User: The target's only tyrosine lies in the site I want to understand. The protein is a PABC domain-containing protein from asterids, and the binder is a 73-residue minibinder.

Target: MLGENLYPLVDELEHENAAKVTGMLLEMDQTEVLHLLESPDALKSKVSEAMEVLKNVQQQANSSSTTAQLGALSLKDTLVS

Starting binder: SKMRVIRTFMEQARILRRRIGDPDDKEFNKAVDDGMKILLKAADKVSEIELRIIKYMLLDRLQKIAEAKIANN

This is the structural model for those sequences.
């Protein structure tokens, strides 16, 4: 189970957001998730990208709910490369 | 896909339930069941992007419940 191995590593980096970040990372292709488990630098980078997405979503939920939350999708596209 | 959004929510819920250590915790289990109902009803009404945002909000709530339970043992 990739999520069970990923969660503790994400929790060390972002304890407050561990479930949200892990849930975002699990949406990537399985091959990419396996790479994150094997590379601490790649994991740290992807967690930082995920945190930027969450920050934008949270700020937009504060002001108005629907409009630019759509920008959050770019994380998934950048993770494939 | 919308099915992957729903599946990853369930996977995260199972991870959090295991961390609590009490698989029969009523508050956490109700929050998971309610979250699943929300996601399943929304799947036909909202875009995949919107469904992901709903999932993130639900996971945030699940994490907060779980951490309160873990802190209390």
């Amino acid at each position: 189970m990739l999520g069970e191995n990923l969660y503790p590593l994400v929790d060390e980096l972002e304890h407050e957001n561990a479930a949200k970040v892990t849930g975002m990372l699990l949406e990537m292709d399985q091959t990419e998730v396996l790479h994150l488990l094997e590379s601490p630098d790649a994991l740290k980078s992807k967690v930082s990208e995920a945190m930027e997405v969450l920050k934008n979503v949270q700020q937009q939920a504060n002001s108005s709910s629907t409009t630019a939350q759509l920008g959050a999708l770019s994380l998934k596209d950048t993770l494939v490369s | 896909s919308k099915m992957r959004v729903i599946r990853t929510f369930m996977e995260q819920a199972r991870i959090l339930r295991r961390r609590i250590g009490d698989p029969d915790d009523k508050e956490f289990n109700k929050a998971v069941d309610d979250g699943m109902k929300i996601l399943l009803k929304a799947a036909d009404k909202v875009s995949e992007i919107e469904l992901r945002i709903i999932k993130y909000m639900l996971l945030d709530r699940l994490q907060k419940i779980a951490e309160a339970k873990i802190a209390n043992n």

How do they meet?

Reply: The binder's first helix lies against that tyrosine, Tyr7, while its third helix reaches target Lys20, Met24 and Glu27. All structures and outcomes here are model predictions, and experiments might show otherwise.

User: Call the best design so far the parent. Are the binder swaps valine 5 to isoleucine, leucine 16 to threonine and aspartate 60 to threonine deleterious to binding?

Reply: Yes, they are predicted to be deleterious, and the mutant has no reliable pose. In the parent, Leu16 packs on target Tyr7, Asp60 forms a salt bridge with target Lys20, and Val5 only grazes target Glu27. Threonine offers less hydrophobic surface than leucine and lacks aspartate's charge, so either loss could matter.

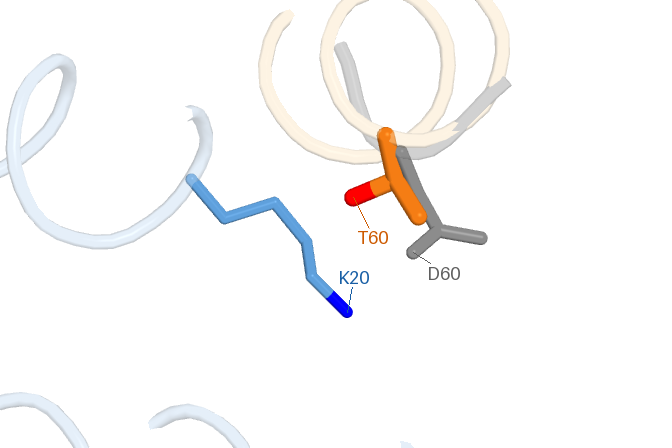
Aspartate 60 to threonine near target Lys20, with the old side chain gray, the new one orange and target residues blue. Only one of the repeated predictions is pictured each time, with dashes for its possible hydrogen bonds; a bond that most other predictions lack is treated as absent in the text.

User: How would serine 1 to valine, arginine 4 to glycine and glutamate 50 to arginine change the interaction?

Reply: They are expected to weaken it, leaving the placement uncertain. Binder Ser1 and Glu50 make little contact, but Arg4 hydrogen-bonds to the backbone of target Glu27. Glycine has no side chain to do that and favors helices poorly, making it a plausible suspect.

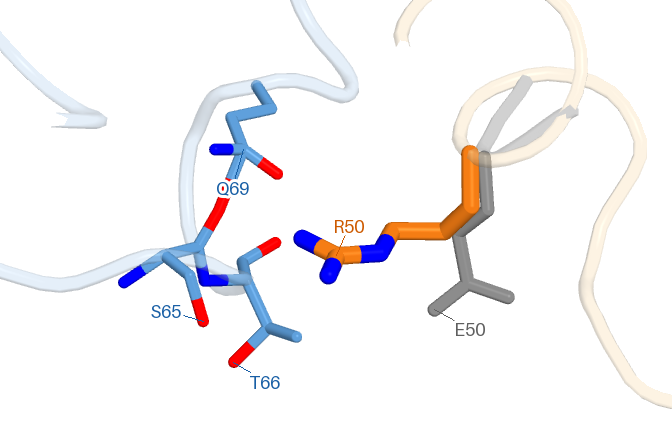
Glutamate 50 to arginine on the parent's pose, near target Ser65, Thr66 and Gln69.

User: Were the binder to carry arginine 4 to lysine and glutamine 63 to phenylalanine, how would it fare?

Reply: Likely worse than the parent; the model cannot dock it with confidence. Binder Gln63 hydrogen-bonds to the target backbone at His15, Glu16, Ala18 and Ala19, which a phenyl ring cannot do. Lysine keeps the charge at position 4 but has less reach, and may also contribute.

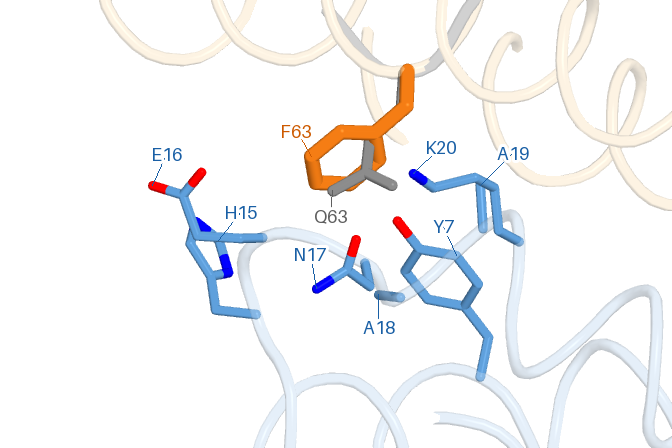
Glutamine 63 to phenylalanine on the parent's pose, beside target His15 through Lys20.

User: With lysine 55 to arginine, would the binder hold on more firmly?

Reply: No, less firmly, by prediction. Binder Lys55 bonds to the backbone of target Gly23 and pairs with target Glu27. Arginine keeps the charge but has a broader tip, which may fit poorly in this parent, though no dependable pose emerges to confirm that.

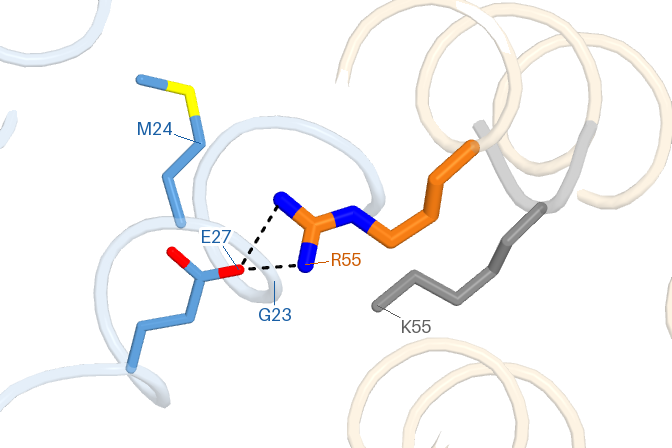
Lysine 55 to arginine, with target Gly23, Met24 and Glu27.

User: Describe how the arginine 18 to isoleucine mutant binds.

Reply: It is modelled as binding more weakly than the parent, with no settled pose. Binder Arg18 only brushes target Glu4, so direct contacts explain little. Losing a positive charge near that acid may be the cost.

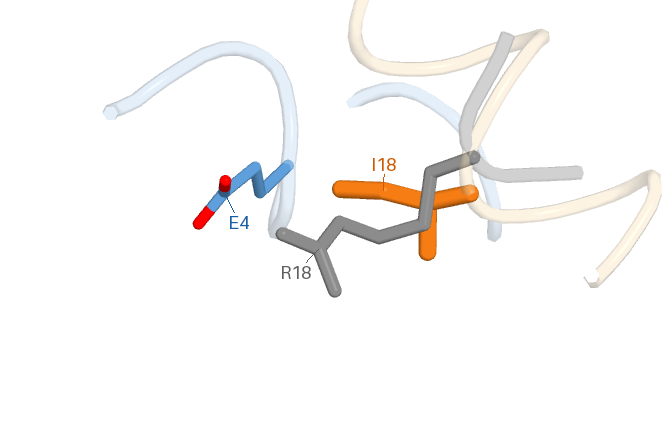
Arginine 18 to isoleucine, near target Glu4.

User: I only have budget for mutants that improve binding. Does arginine 4 to glutamate, with arginine 19 to tyrosine and tyrosine 56 to histidine, qualify?

Reply: It doesn't; predicted binding goes down and the pose is unresolved. Glutamate would put a negative charge beside target Glu27. Binder Arg19 lies on target Tyr7 and pairs with target Asp11, a pairing tyrosine cannot supply. Histidine is smaller and more polar than the ring that rests on target Met24. Any of these could hurt.

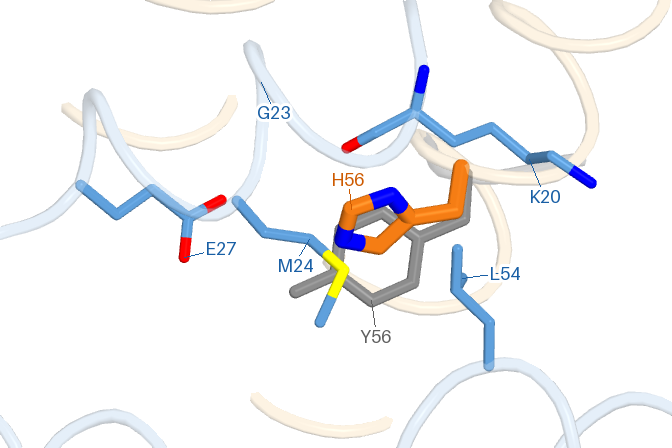
Tyrosine 56 to histidine on the parent's pose, near target Lys20, Met24 and Leu54.

User: Are arginine 4 to tyrosine and glutamate 67 to glutamine deleterious?

Reply: Yes, the prediction is unfavorable, without a trustworthy complex. Glutamine should ease the repulsion between binder Glu67 and target Asp11, but any benefit may be outweighed by losing Arg4's bond to the target backbone.

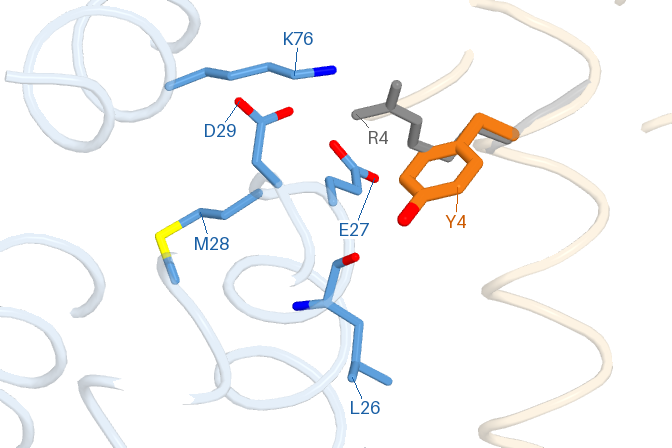
Arginine 4 to tyrosine on the parent's pose, near target Glu27, Asp29 and Lys76.

User: How would glutamine 63 to methionine change the interaction?

Reply: It would weaken it in the model, which finds no convincing arrangement. Methionine is similar in size but lacks the amide that bonds to the target backbone around Ala18. This swap comes alone, suggesting that the polar tip matters, as the phenylalanine mutant also hints.

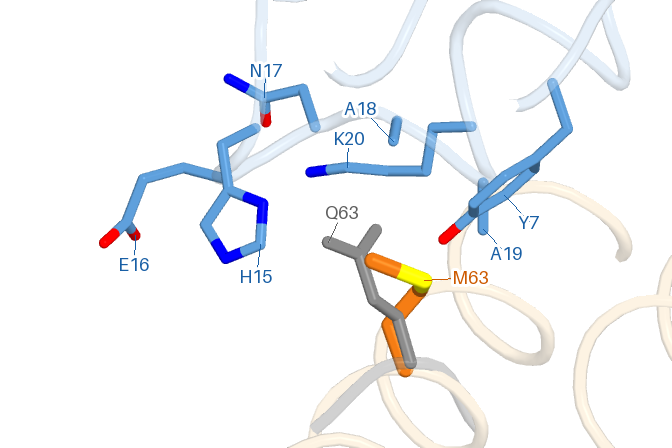
Glutamine 63 to methionine on the parent's pose, beside target His15 through Lys20.

User: How would the binder fare with serine 1 to phenylalanine, arginine 19 to methionine and arginine 52 to alanine?

Reply: Likely worse than the parent, and its predicted position is doubtful. The swaps remove the charges that pair binder Arg19 with target Asp11 and binder Arg52 with target Glu27. That seems more important than changing Ser1, which hardly reaches target Lys76.

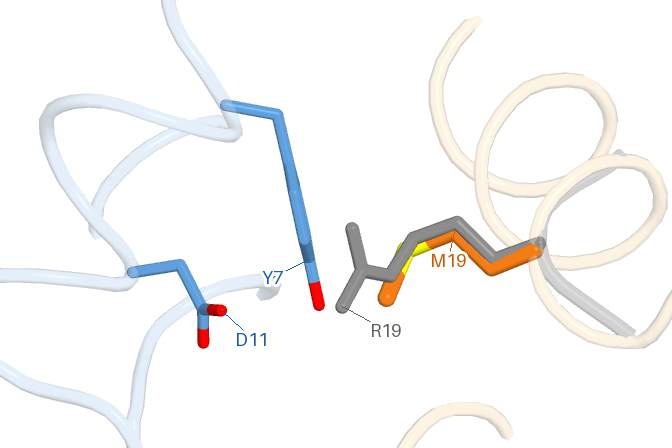
Arginine 19 to methionine on the parent's pose, with target Tyr7 and Asp11.

User: Would glutamate 48 to tryptophan and glutamate 67 to arginine give a firmer hold?

Reply: No, a looser one is predicted, with no clear binding mode. Binder Glu48 is marginal to the interface, and arginine at 67 might be expected to attract target Asp11. The contacts don't explain this result.

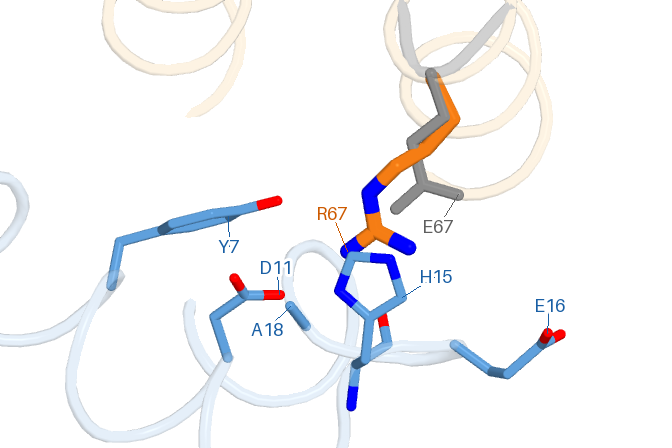
Glutamate 67 to arginine on the parent's pose, near target Asp11, His15 and Glu16.

User: Describe how the isoleucine 15 to glutamine mutant binds.

Reply: More weakly than the parent, the model suggests, and without a secure pose. Binder Ile15 nestles against target Gly3, Glu4 and Tyr7. A flexible polar side chain probably fills that space less well than a compact hydrophobic one.

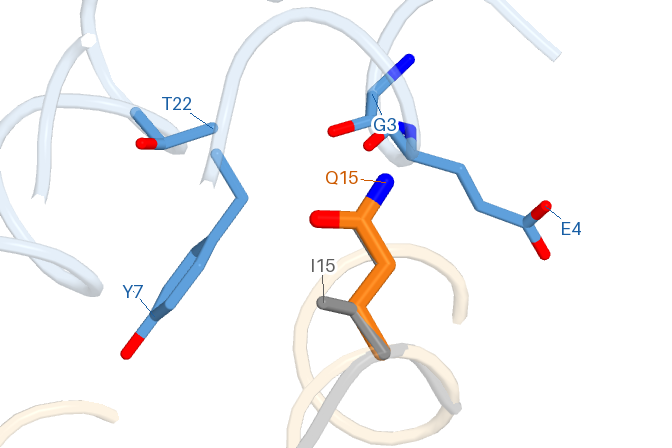
Isoleucine 15 to glutamine on the parent's pose, with target Gly3, Glu4 and Tyr7.

User: Does threonine 8 to alanine qualify for my budget?

Reply: It qualifies; predicted binding goes up by a large margin, and this mutant becomes the parent. Thr8 rests on target Leu26, whereas Ala8 meets both Leu26 and Glu27. Binder Tyr56 also gains target Leu54 and Val57. Some contacts go, including Arg19's salt bridge to target Asp11 and Arg4's packing on target Glu27. Alanine is small and favors helices, so it may let the binder seat better.

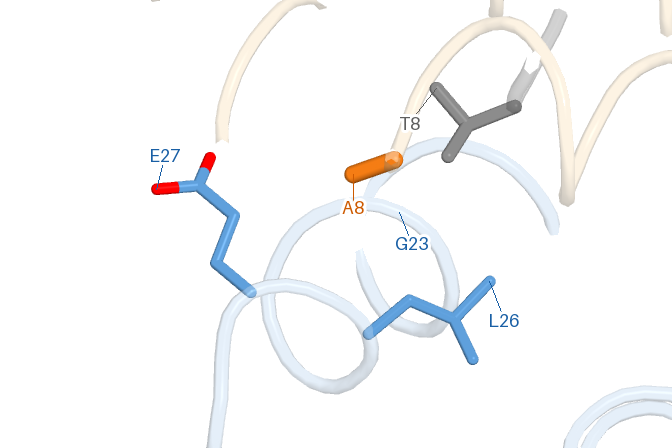
Threonine 8 to alanine, with target Gly23, Leu26 and Glu27.

User: Are alanine 8 to tyrosine and aspartate 34 to leucine deleterious?

Reply: Yes, severely so in the prediction, and no credible pose remains. Binder Asp34 scarcely meets target Thr78, while Ala8 sits right against the target helix. A large ring probably has no room there, though the swaps aren't tested separately.

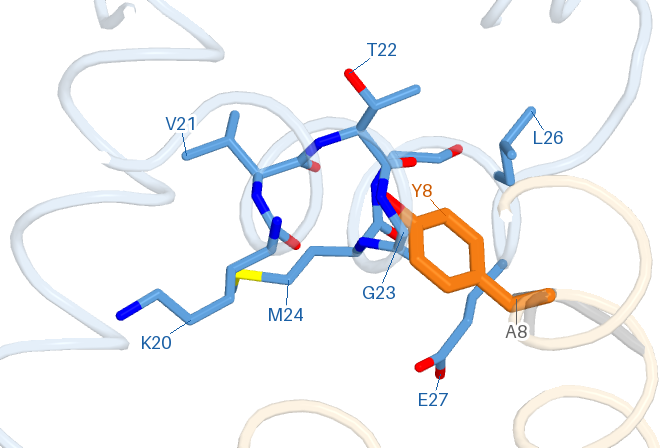
Alanine 8 to tyrosine on the parent's pose, against target Lys20 through Glu27.

User: How would isoleucine 15 to phenylalanine and arginine 18 to threonine change the interaction?

Reply: They are predicted to weaken it greatly, leaving the docking in doubt. Phenylalanine may be too bulky for Ile15's spot by target Gly3 and Tyr7. In this parent Arg18 also forms a salt bridge with target Glu4, which threonine cannot keep.

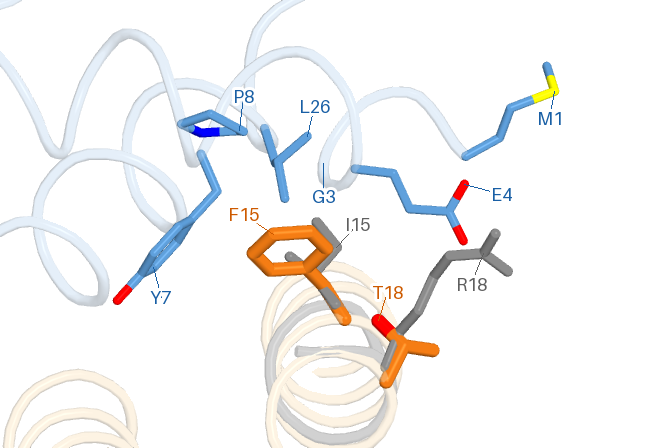
Isoleucine 15 to phenylalanine and arginine 18 to threonine, near target Gly3, Glu4 and Tyr7.

User: Were the binder to carry arginine 19 to tryptophan and tyrosine 56 to arginine, how would it fare?

Reply: Likely far worse than the parent, with no stable placement predicted. Binder Tyr56 covers a largely hydrophobic patch of target Lys20, Met24, Leu54 and Val57, where arginine would bring an awkward charge. Tryptophan may also disturb the packing that Arg19 makes on target Tyr7.

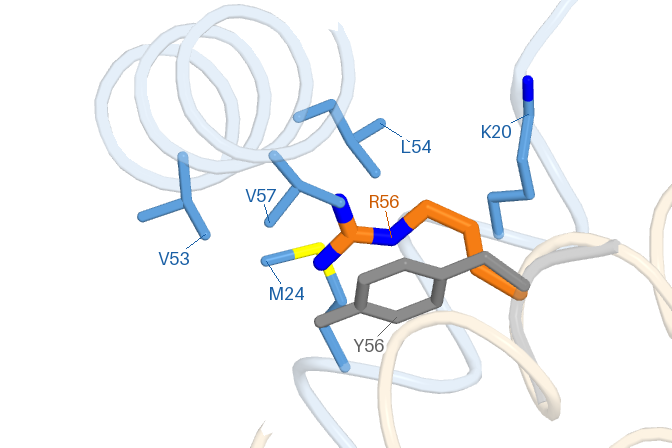
Tyrosine 56 to arginine on the parent's pose, with target Lys20, Met24, Leu54 and Val57.

User: With glutamine 12 to valine and methionine 57 to proline, would the binder hold on more firmly?

Reply: Yes, more firmly, according to the model, so both swaps carry forward. Gln12 touches target Tyr7, Ala19 and Thr22; Val12 keeps Ala19 and Thr22. The pose shifts, bringing binder Ala8 onto target Gly23, while Asp60's salt bridge to target Lys20 and Ile38's contact with target Thr78 disappear. Valine may suit that small surface. Neither residue at binder position 57 steadily touches the target, but proline could reshape the third helix, so the credit cannot be assigned.

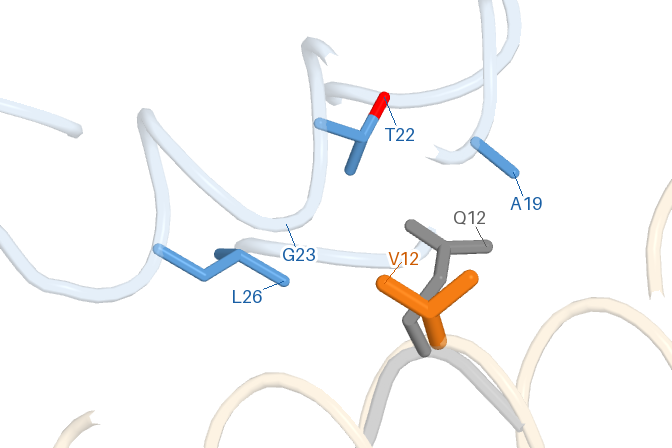
Glutamine 12 to valine, with the old binder laid onto the new pose, near target Ala19, Thr22 and Gly23.

User: Describe how a mutant with valine 5 to threonine, glutamate 48 to arginine and glutamate 67 to proline binds.

Reply: It is predicted to bind more weakly than the parent. Thr5 gains a hydrogen bond to target Glu27, the repulsions of Glu48 with target Glu27 and Glu67 with target Asp11 vanish, and Asp60 regains target Lys20. However, binder Arg52 loses its salt bridge to target Glu27. That loss, or another proline in the third helix, may outweigh the gains.

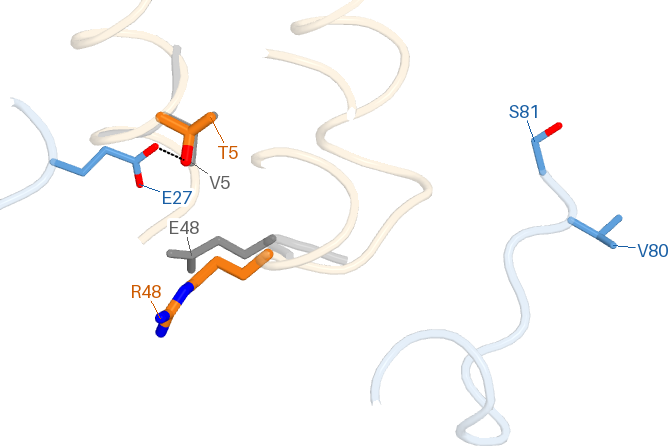
Glutamate 48 to arginine and valine 5 to threonine, with target Glu27, Val80 and Ser81.

User: Does arginine 18 to lysine with glutamate 67 to aspartate qualify for my budget?

Reply: It doesn't; predicted binding is about flat, so the parent stays. Lys18 keeps the salt bridge to target Glu4 but loses the packing, and binder Arg14 now engages that acid too. The shorter Asp67 avoids target Asp11 and just skims target His15. These changes may roughly balance.

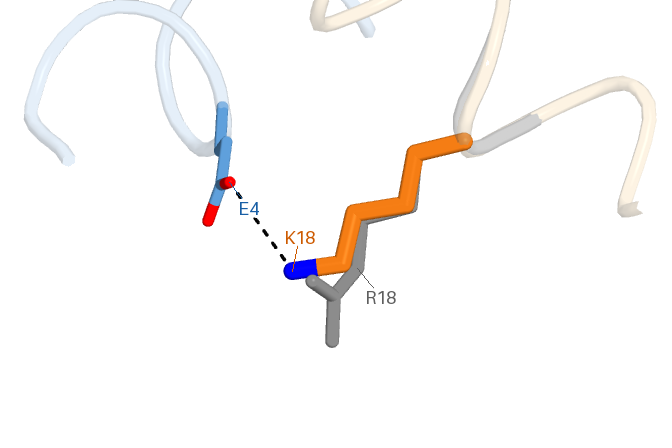
Arginine 18 to lysine, with the old binder laid onto the new pose, beside target Glu4.

User: Are lysine 55 to arginine, tyrosine 56 to phenylalanine and glutamate 67 to aspartate deleterious?

Reply: No, together they are predicted to be advantageous, and this mutant becomes the parent. Arg55 keeps the salt bridge to target Glu27 and packs on target Gly23 instead of bonding to its backbone. Phe56 covers the same patch as tyrosine, suggesting the hydroxyl is dispensable. Asp67 avoids target Asp11, and Asp60 pairs with target Lys20 again. No swap is isolated here, and since arginine at 55 is unfavorable in the starting binder, its effect may depend on its surroundings.

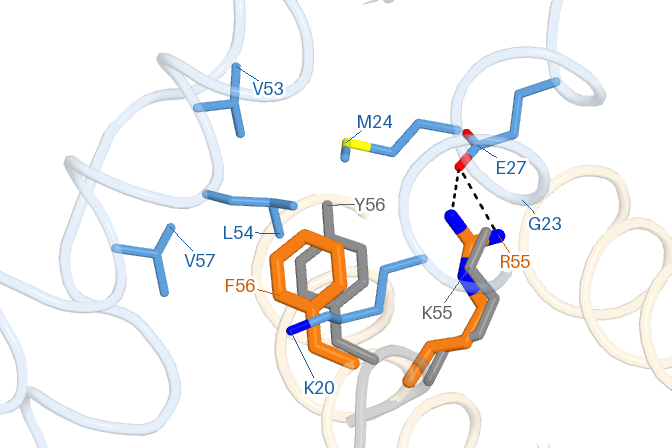
Tyrosine 56 to phenylalanine and lysine 55 to arginine, with target Gly23, Met24, Glu27 and Leu54.

User: Which design is best overall?

Reply: That last mutant, which has a confidently modelled interface and is predicted to bind far better than the start. It carries Ala8, Val12, Arg55, Phe56, Pro57 and Asp67.

Final binder: SKMRVIRAFMEVARILRRRIGDPDDKEFNKAVDDGMKILLKAADKVSEIELRIIRFPLLDRLQKIADAKIANN

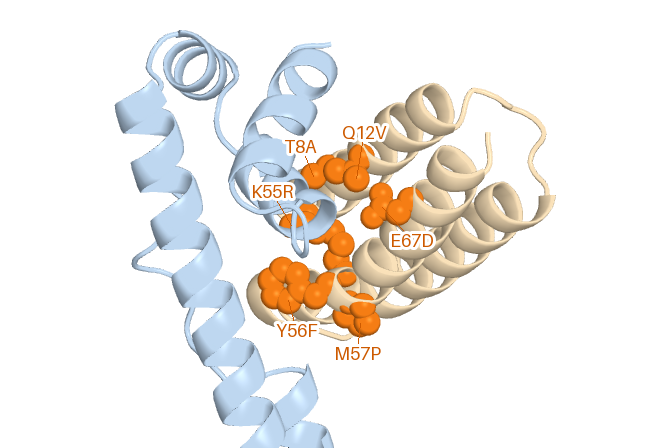
The final complex, with the target pale blue, the binder pale orange and side chains that differ from the start as orange spheres.

User: What does this target want from a binder?

Reply: The predictions favor a close fit along the binder's first helix: a small residue at 8 against target Gly23, the clearest single gain, and compact hydrophobic ones at 12 and 15, facing target Ala19 and Tyr7 respectively. On the third helix, they favor an uncharged aromatic ring at 56 over target Met24, Leu54 and Val57, and glutamine at 63 to bond with the target backbone.

Around that core, the favored design matches charges: binder Arg4 to target Asp29, a basic residue at 18 to Glu4, Arg19 to Asp11, Arg52 and Arg55 to Glu27, and Asp60 to Lys20. Much of that evidence comes from combined swaps, so individual contributions are uncertain.

The predictions argue against bulk at 8, a polar or oversized residue at 15, a charge at 56, a hydrophobic residue at 63, and stripping the positive charges that face the target's acids.